Designing a minibinder against Immunity protein 74

Our target is Immunity protein 74 from Bacteroidota, possibly a single domain of it: MKVEYSILTPSTMKIIVDNKKEMYIQGEGTTEPKFYADIDSIKNWEPPYEQEPITENEKKEIISSIEKASKKGKIPIIFD

We start from this 72-residue minibinder: QERKRVSKEGAKTDEDLKDFVIFLSYMLENEDAVEPKGKWVDELIKIFEQMVKENPDSKYKKEALELLKLLQ

In silico complex, binder last:
């Protein structure tokens, strides 16, 4: 599974899985700096994949991949 | 949990503008991450313009205006 992400605003993050499935999730940027991503905003893929459920394993892999990758970047991501 | 939240709905104080400028600067340093621009940039510009309008005498106004130029 290839997971990419981008912080779009101080409250919004984009997630891309396998270069095809996308979702936008909510969060909160801080001046530490960090971005606290809201786990409960992980709901549905964007069209055309909105009918595919996000499995618990898929969700865990997405979270783990982003938290790990963001430790190397300017803004660490923390899902809570 | 000692964190300063960045306002997403406009600045109420000079500190709100400062916090937004700081976070946006970090976001721009992450420009190489995959991100769509278009409508999200327009949203950031709108928020920024409102914050400056609400805090015309802020010492952070110059930095905010410089970041607005970079977004355009």
């Amino acid at each position: 599974m290839k997971v990419e992400y981008s912080i779009l605003t101080p409250s919004t993050m984009k997630i891309i899985v396998d270069n095809k499935k996308e979702m936008y999730i909510q969060g909160e940027g801080t001046t530490e700096p960090k971005f606290y991503a809201d786990i409960d905003s992980i709901k549905n893929w964007e069209p055309p994949y909105e009918q595919e459920p996000i499995t618990e394993n898929e969700k865990k892999e997405i979270i783990s991949s982003i938290e790990k990758a963001s430790k190397k970047g300017k803004i660490p991501i923390i899902f809570d | 949990q000692e964190r300063k939240r960045v306002s997403k709905e406009g600045a109420k104080t000079d500190e709100d503008l400062k916090d937004f400028v700081i976070f946006l600067s970090y976001m721009l340093e992450n420009e190489d991450a995959v991100e769509p621009k278009g409508k999200w940039v327009d949203e950031l510009i709108k928020i920024f313009e409102q914050m400056v309008k609400e805090n015309p005498d802020s010492k952070y106004k110059k930095e905010a205006l410089e970041l607005l130029k970079l977004l355009q």

Every structure and outcome here is computed rather than measured, with each design judged at its predicted binding interface.

The first design makes the substitution A33F in a binder loop, and it is predicted to be harmless but no real help. The starting binder has no reliable placement on the target. Phe33 hydrogen-bonds to target Ser6, but through its backbone, which requires no aromatic ring. The starting sequence remains the current lead.

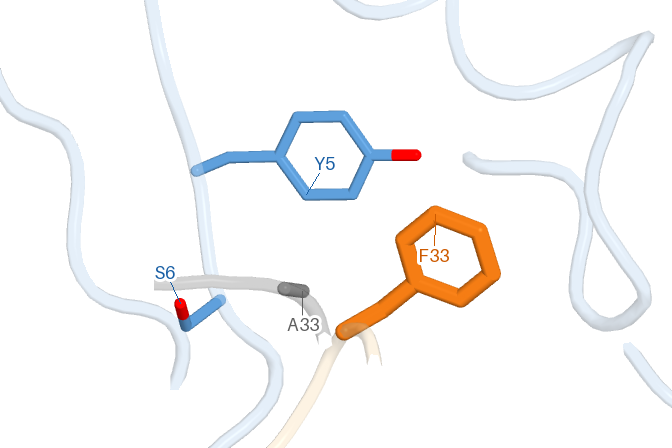
A33F beside target Tyr5 and Ser6, with the old side chain in gray, the new one in orange and target residues in blue. Throughout, dashed lines are the polar contacts of just the one model drawn; a bond that most other predictions lack is treated as absent in the text.

Next come R3L and R5K, near the binder's N-terminus, and together they are predicted to be harmful. Neither version can be placed with confidence, so contacts cannot tell us why. We keep neither substitution.

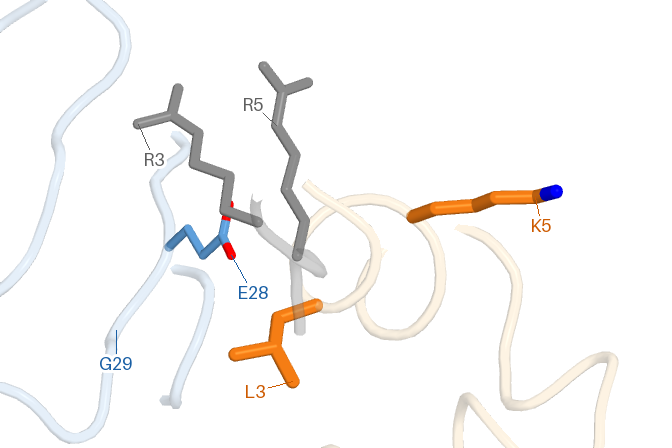
R3L and R5K near target Glu28 and Gly29, with the old binder laid onto the new pose.

Now we pair N30D with A33N, in the loop after the binder's first helix. This is predicted to be helpful, and the binder now has a defined position. Its Asp30 rests against target Gly73 and Lys74 and hydrogen-bonds to the Lys74 backbone. Its Asn33 lies against target Ser6 and Ile7 and hydrogen-bonds to the Ile7 backbone. Short polar side chains plausibly suit this exposed main chain, though we cannot divide the credit between them. This design becomes the current lead.

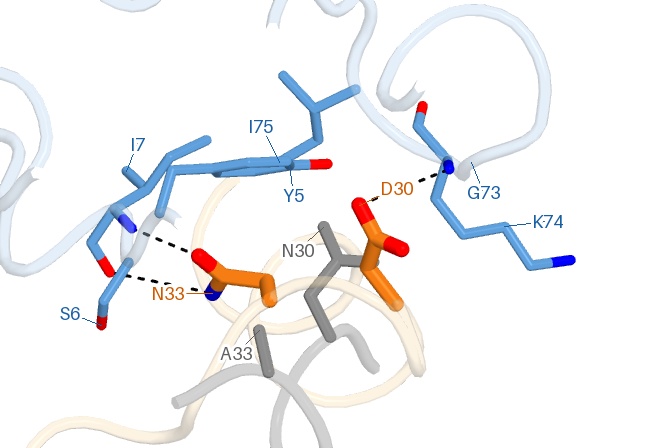
N30D and A33N with target Tyr5 to Ile7 and Gly73 to Ile75.

R5K on its own is predicted to be harmless. Arginine and lysine both form a salt bridge with target Glu28, so either positive side chain seems to serve. That casts suspicion on R3L in the earlier pair, although the background was different. With nothing gained, we keep Arg5.

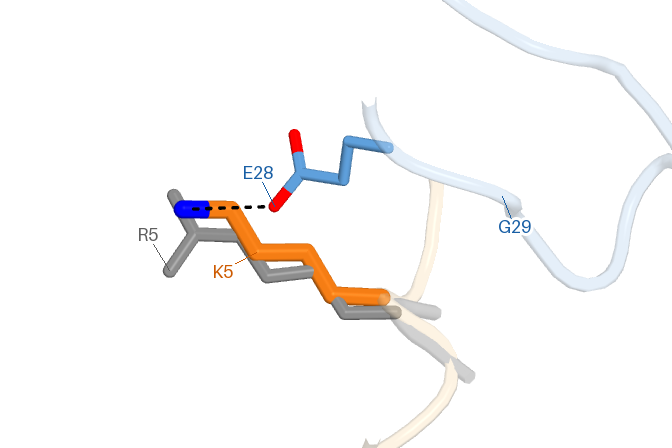
R5K beside target Glu28 and Gly29.

The next design combines V6T, in the N-terminal loop, with Y26K, in the first helix, and the prediction is that they are harmful. In the current lead, binder Val6 nestles against target Pro10, Gly29 and Thr30, pairing its backbone with Gly29, while binder Tyr26 covers target Pro33 and Ile75. The variant has no dependable placement at all. Adding polarity at these largely nonpolar contacts may be the trouble, but either substitution could be responsible. Both are dropped.

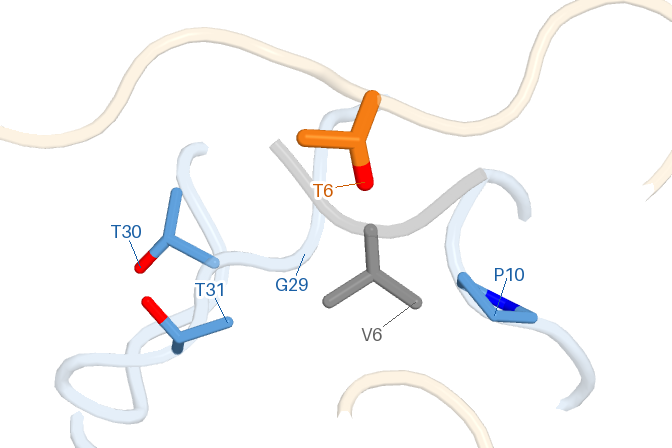
V6T with target Pro10, Gly29, Thr30 and Thr31, the variant laid onto the earlier design's pose.

K4N is predicted to be neutral. Binder Lys4 leans on target Thr31 and shares a backbone-to-backbone hydrogen bond with it. Asparagine gives up the packing but retains the bond, which suggests that the main chain matters most here. The current lead stands.

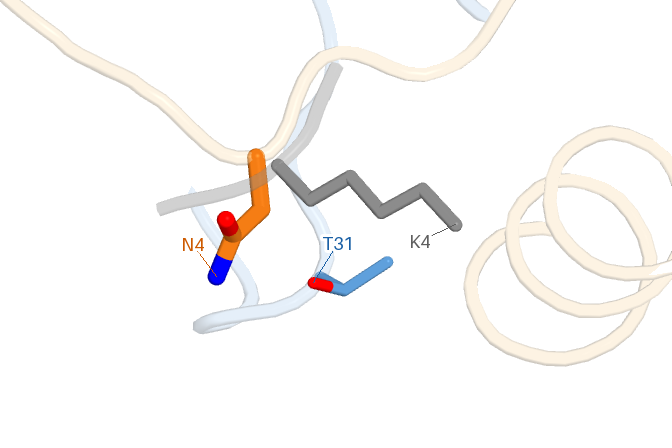
K4N beside target Thr31.

For E2N, too, the predicted effect is harmless. Binder Glu2 only grazes target Glu32, and asparagine makes no lasting contact, so there seems little to gain or lose. Glu2 stays.

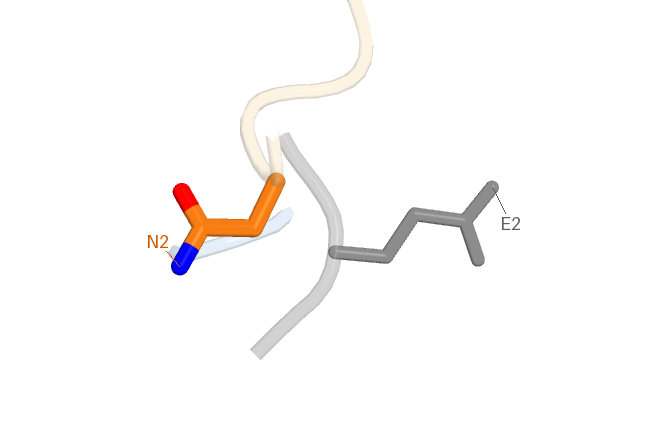
E2N, with no target residue close enough to be drawn.

Further along that loop we try K8S, which is predicted to be very helpful. Binder Lys8 simply rests against target Ser11, whereas serine hydrogen-bonds to Ser11 and sits against target Pro10. Elsewhere, binder Val6 reaches target Thr31, binder Asn33 meets target Tyr5, and binder Val34 pairs its backbone with that tyrosine. The smaller side chain may let the whole binder seat more closely. The gain comes even though binder Arg5 loses its salt bridge to target Glu28. We carry K8S forward in the current lead.

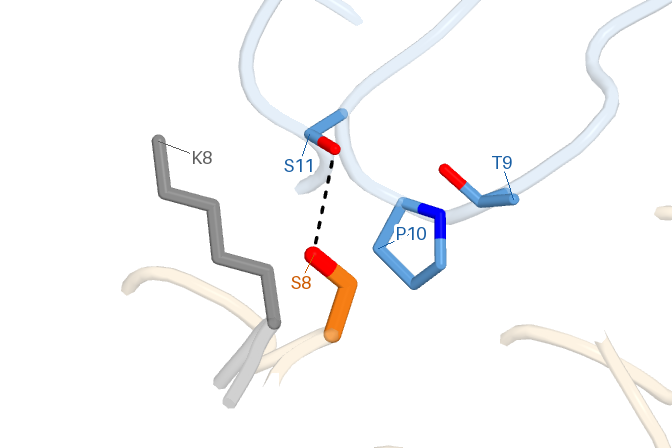
K8S with target Thr9, Pro10 and Ser11.

D30N restores the binder's original asparagine and is predicted to be very harmful. In the current lead, Asp30 hydrogen-bonds to the backbone of target Lys74 and Ile75. Asparagine still touches Lys74 but loses those bonds and the contact with target Gly73. A likely reason is that a carboxylate accepts hydrogen bonds on both oxygens, while an amide replaces one with a donor. The negative charge may also suit the nearby lysine. So Asp30 matters in its own right, and we keep it.

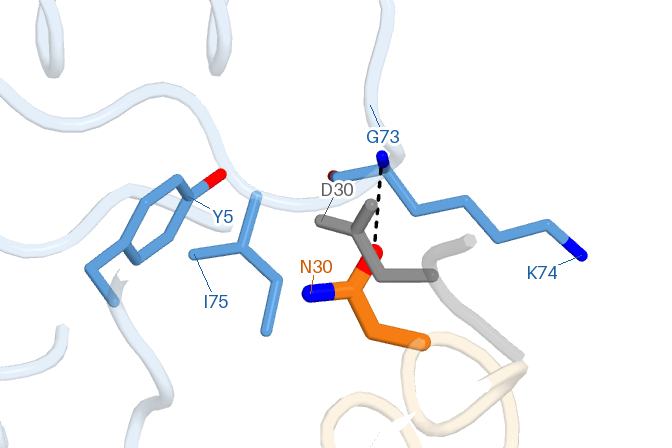
D30N with target Tyr5, Gly73, Lys74 and Ile75.

With S7W, in the N-terminal loop, the predicted result is strongly harmful. Binder Ser7 only brushes target Pro10. Tryptophan lies against target Glu28 instead, and the binder shifts: its first helix picks up contacts, but its Arg3 leaves target Thr30, and its Lys4 and Val6 no longer press against target Thr31. The bulky ring appears to unseat the loop, and Ser7 stays.

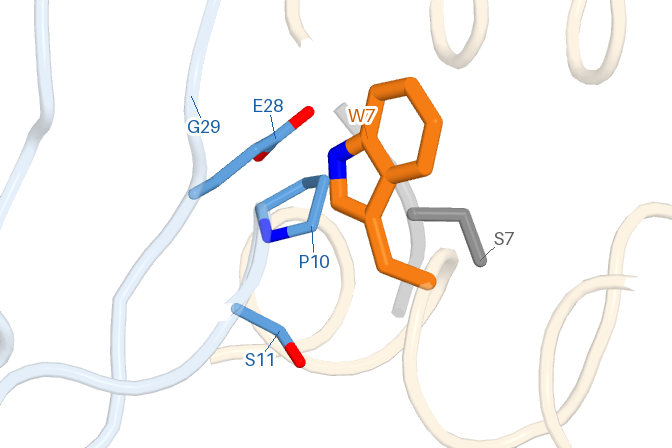
S7W with target Pro10, Ser11, Glu28 and Gly29, the old binder laid onto the new pose.

In the first helix, Y26L is predicted to be helpful. Leucine touches the same target residues as tyrosine, namely Pro33, Lys74 and Ile75. Elsewhere, the backbone of binder Lys4 gains a hydrogen bond to target Thr31 while some packing is lost, so the contacts do not fully explain the result. Perhaps a compact, helix-friendly hydrophobic residue fits this patch better, which would also agree with the poor showing of the design carrying lysine here. Leu26 joins the current lead.

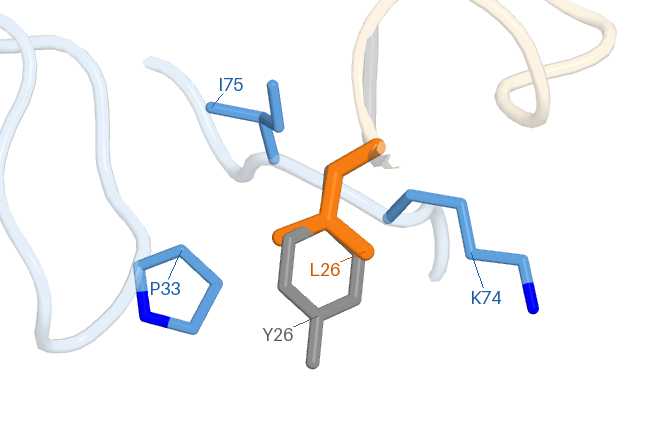
Y26L against target Pro33, Lys74 and Ile75.

Then we combine R3E, in the N-terminal loop, with F23W, in the first helix, a pair predicted to be very harmful. Binder Arg3 forms a salt bridge with target Glu28. Glutamate loses it and brings a negative charge close to target Glu32, although it hydrogen-bonds to target Tyr36. Binder Trp23 retains phenylalanine's contacts with target Ile7, Pro10, Gly29 and Ile75, adding Phe35 and a hydrogen bond to the Thr30 backbone. Charge repulsion is the more obvious suspect, but the larger ring could contribute. Neither is kept.

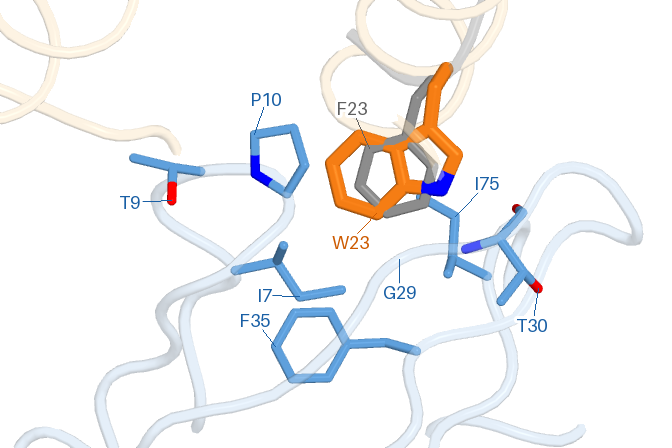
F23W among target Ile7, Pro10, Gly29, Thr30, Phe35 and Ile75.

D32N and D42N together are predicted to be harmless. Binder loop residue 32 stays against target Tyr5 and, as asparagine, adds a hydrogen bond to the backbone of target Ala69. Binder residue 42, in the second helix, has no persistent contact in either form. The current lead is unchanged.

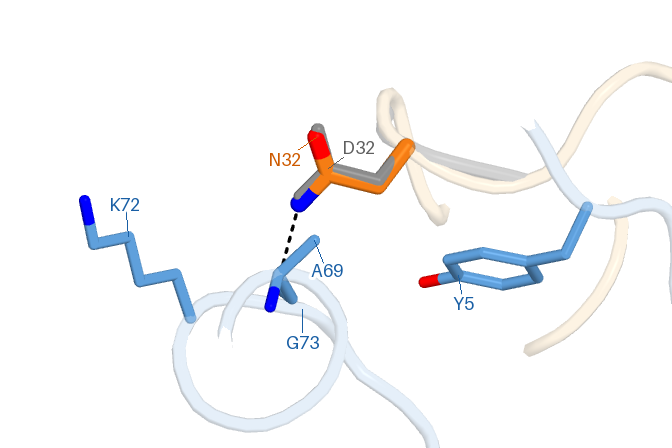
D32N with target Tyr5, Ala69, Lys72 and Gly73.

E43P, in the second helix, is predicted to be severely harmful. Binder Glu43 hardly reaches target Thr9, and proline makes no stable contact, so the direct loss is small. But proline lacks the backbone hydrogen that a helix relies on, and the disturbance may spread: binder Phe23 loses target Ile7, and binder Asp30 loses its bond to the target's Lys74 backbone. We retain Glu43.

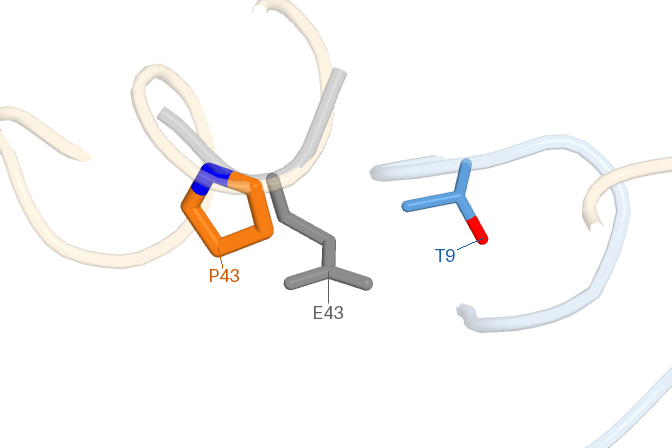
E43P near target Thr9.

In the third helix, L70Q comes out as harmful in the prediction. Neither side chain holds a contact with the target, yet binder Phe23 loses its packing against target Ile7, as does binder Val34 against target Tyr5 and Ser6. Leucine may support the fold that positions those residues, and it stays.

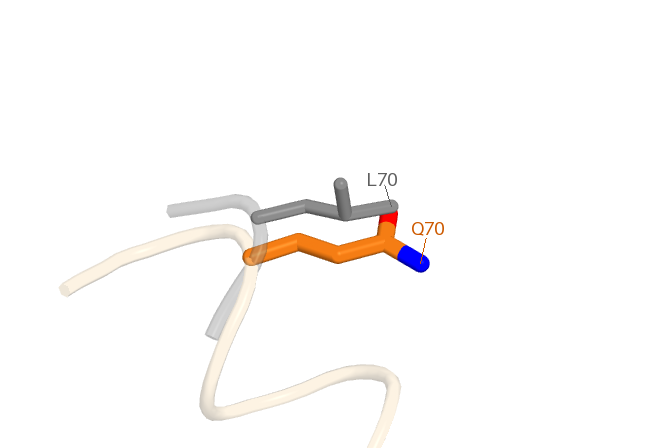
L70Q, with no target residue near enough to be shown.

D32N alone is predicted to be neutral, just as it is alongside D42N. The hydrogen bond to the backbone of target Ala69 appears again, and binder Asp30 touches target Gly73, while binder Glu29 leaves target Lys74. These changes may simply cancel, and we keep Asp32.

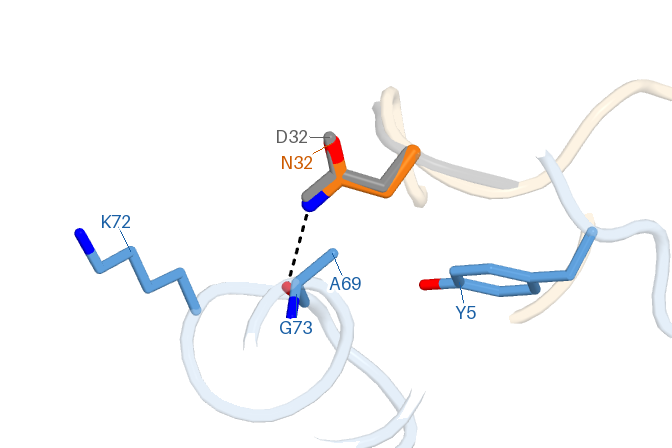
D32N alone, beside target Tyr5, Ala69, Lys72 and Gly73.

The best design overall therefore carries K8S, Y26L, N30D and A33N. It is predicted to be far better than the start, with a confidently modelled interface.

Here is its sequence: QERKRVSSEGAKTDEDLKDFVIFLSLMLEDEDNVEPKGKWVDELIKIFEQMVKENPDSKYKKEALELLKLLQ

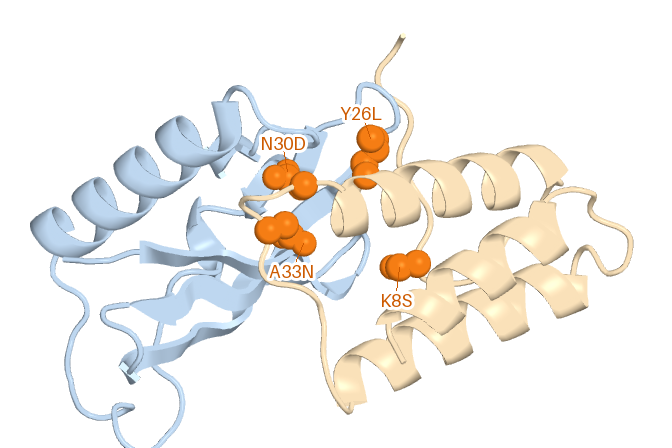
The whole final complex, with the target in pale blue, the binder in pale orange and the side chains that differ from the start as orange spheres.

So what does this target want? The predictions favor short polar side chains in the binder's loops: aspartate at 30 for the backbone of target Lys74 and Ile75, and serine at 8 for target Ser11. Asparagine at 33 bonds to the target's Ile7 backbone, though its contribution is never isolated. Main-chain pairing also carries the interface, joining binder Lys4, Val6 and Val34 to target Thr31, Gly29 and Tyr5, respectively.

Between those anchors, the predictions favor a hydrophobic face, with leucine at binder position 26 against target Pro33 and Ile75. In the final model, binder Phe23 covers target Ile7 and Pro10, binder Met27 and Trp40 meet target Leu8, and binder Arg3 supplies a positive charge for target Glu28.

They argue against removing the charge at binder position 30, adding a bulky ring at 7, putting proline at 43, or making Leu70 polar. Less certainly, because these substitutions come in pairs, they disfavor losing Arg3, enlarging Phe23, or placing threonine at 6 or lysine at 26. An added contact seems to help only when the rest of the binder stays well seated.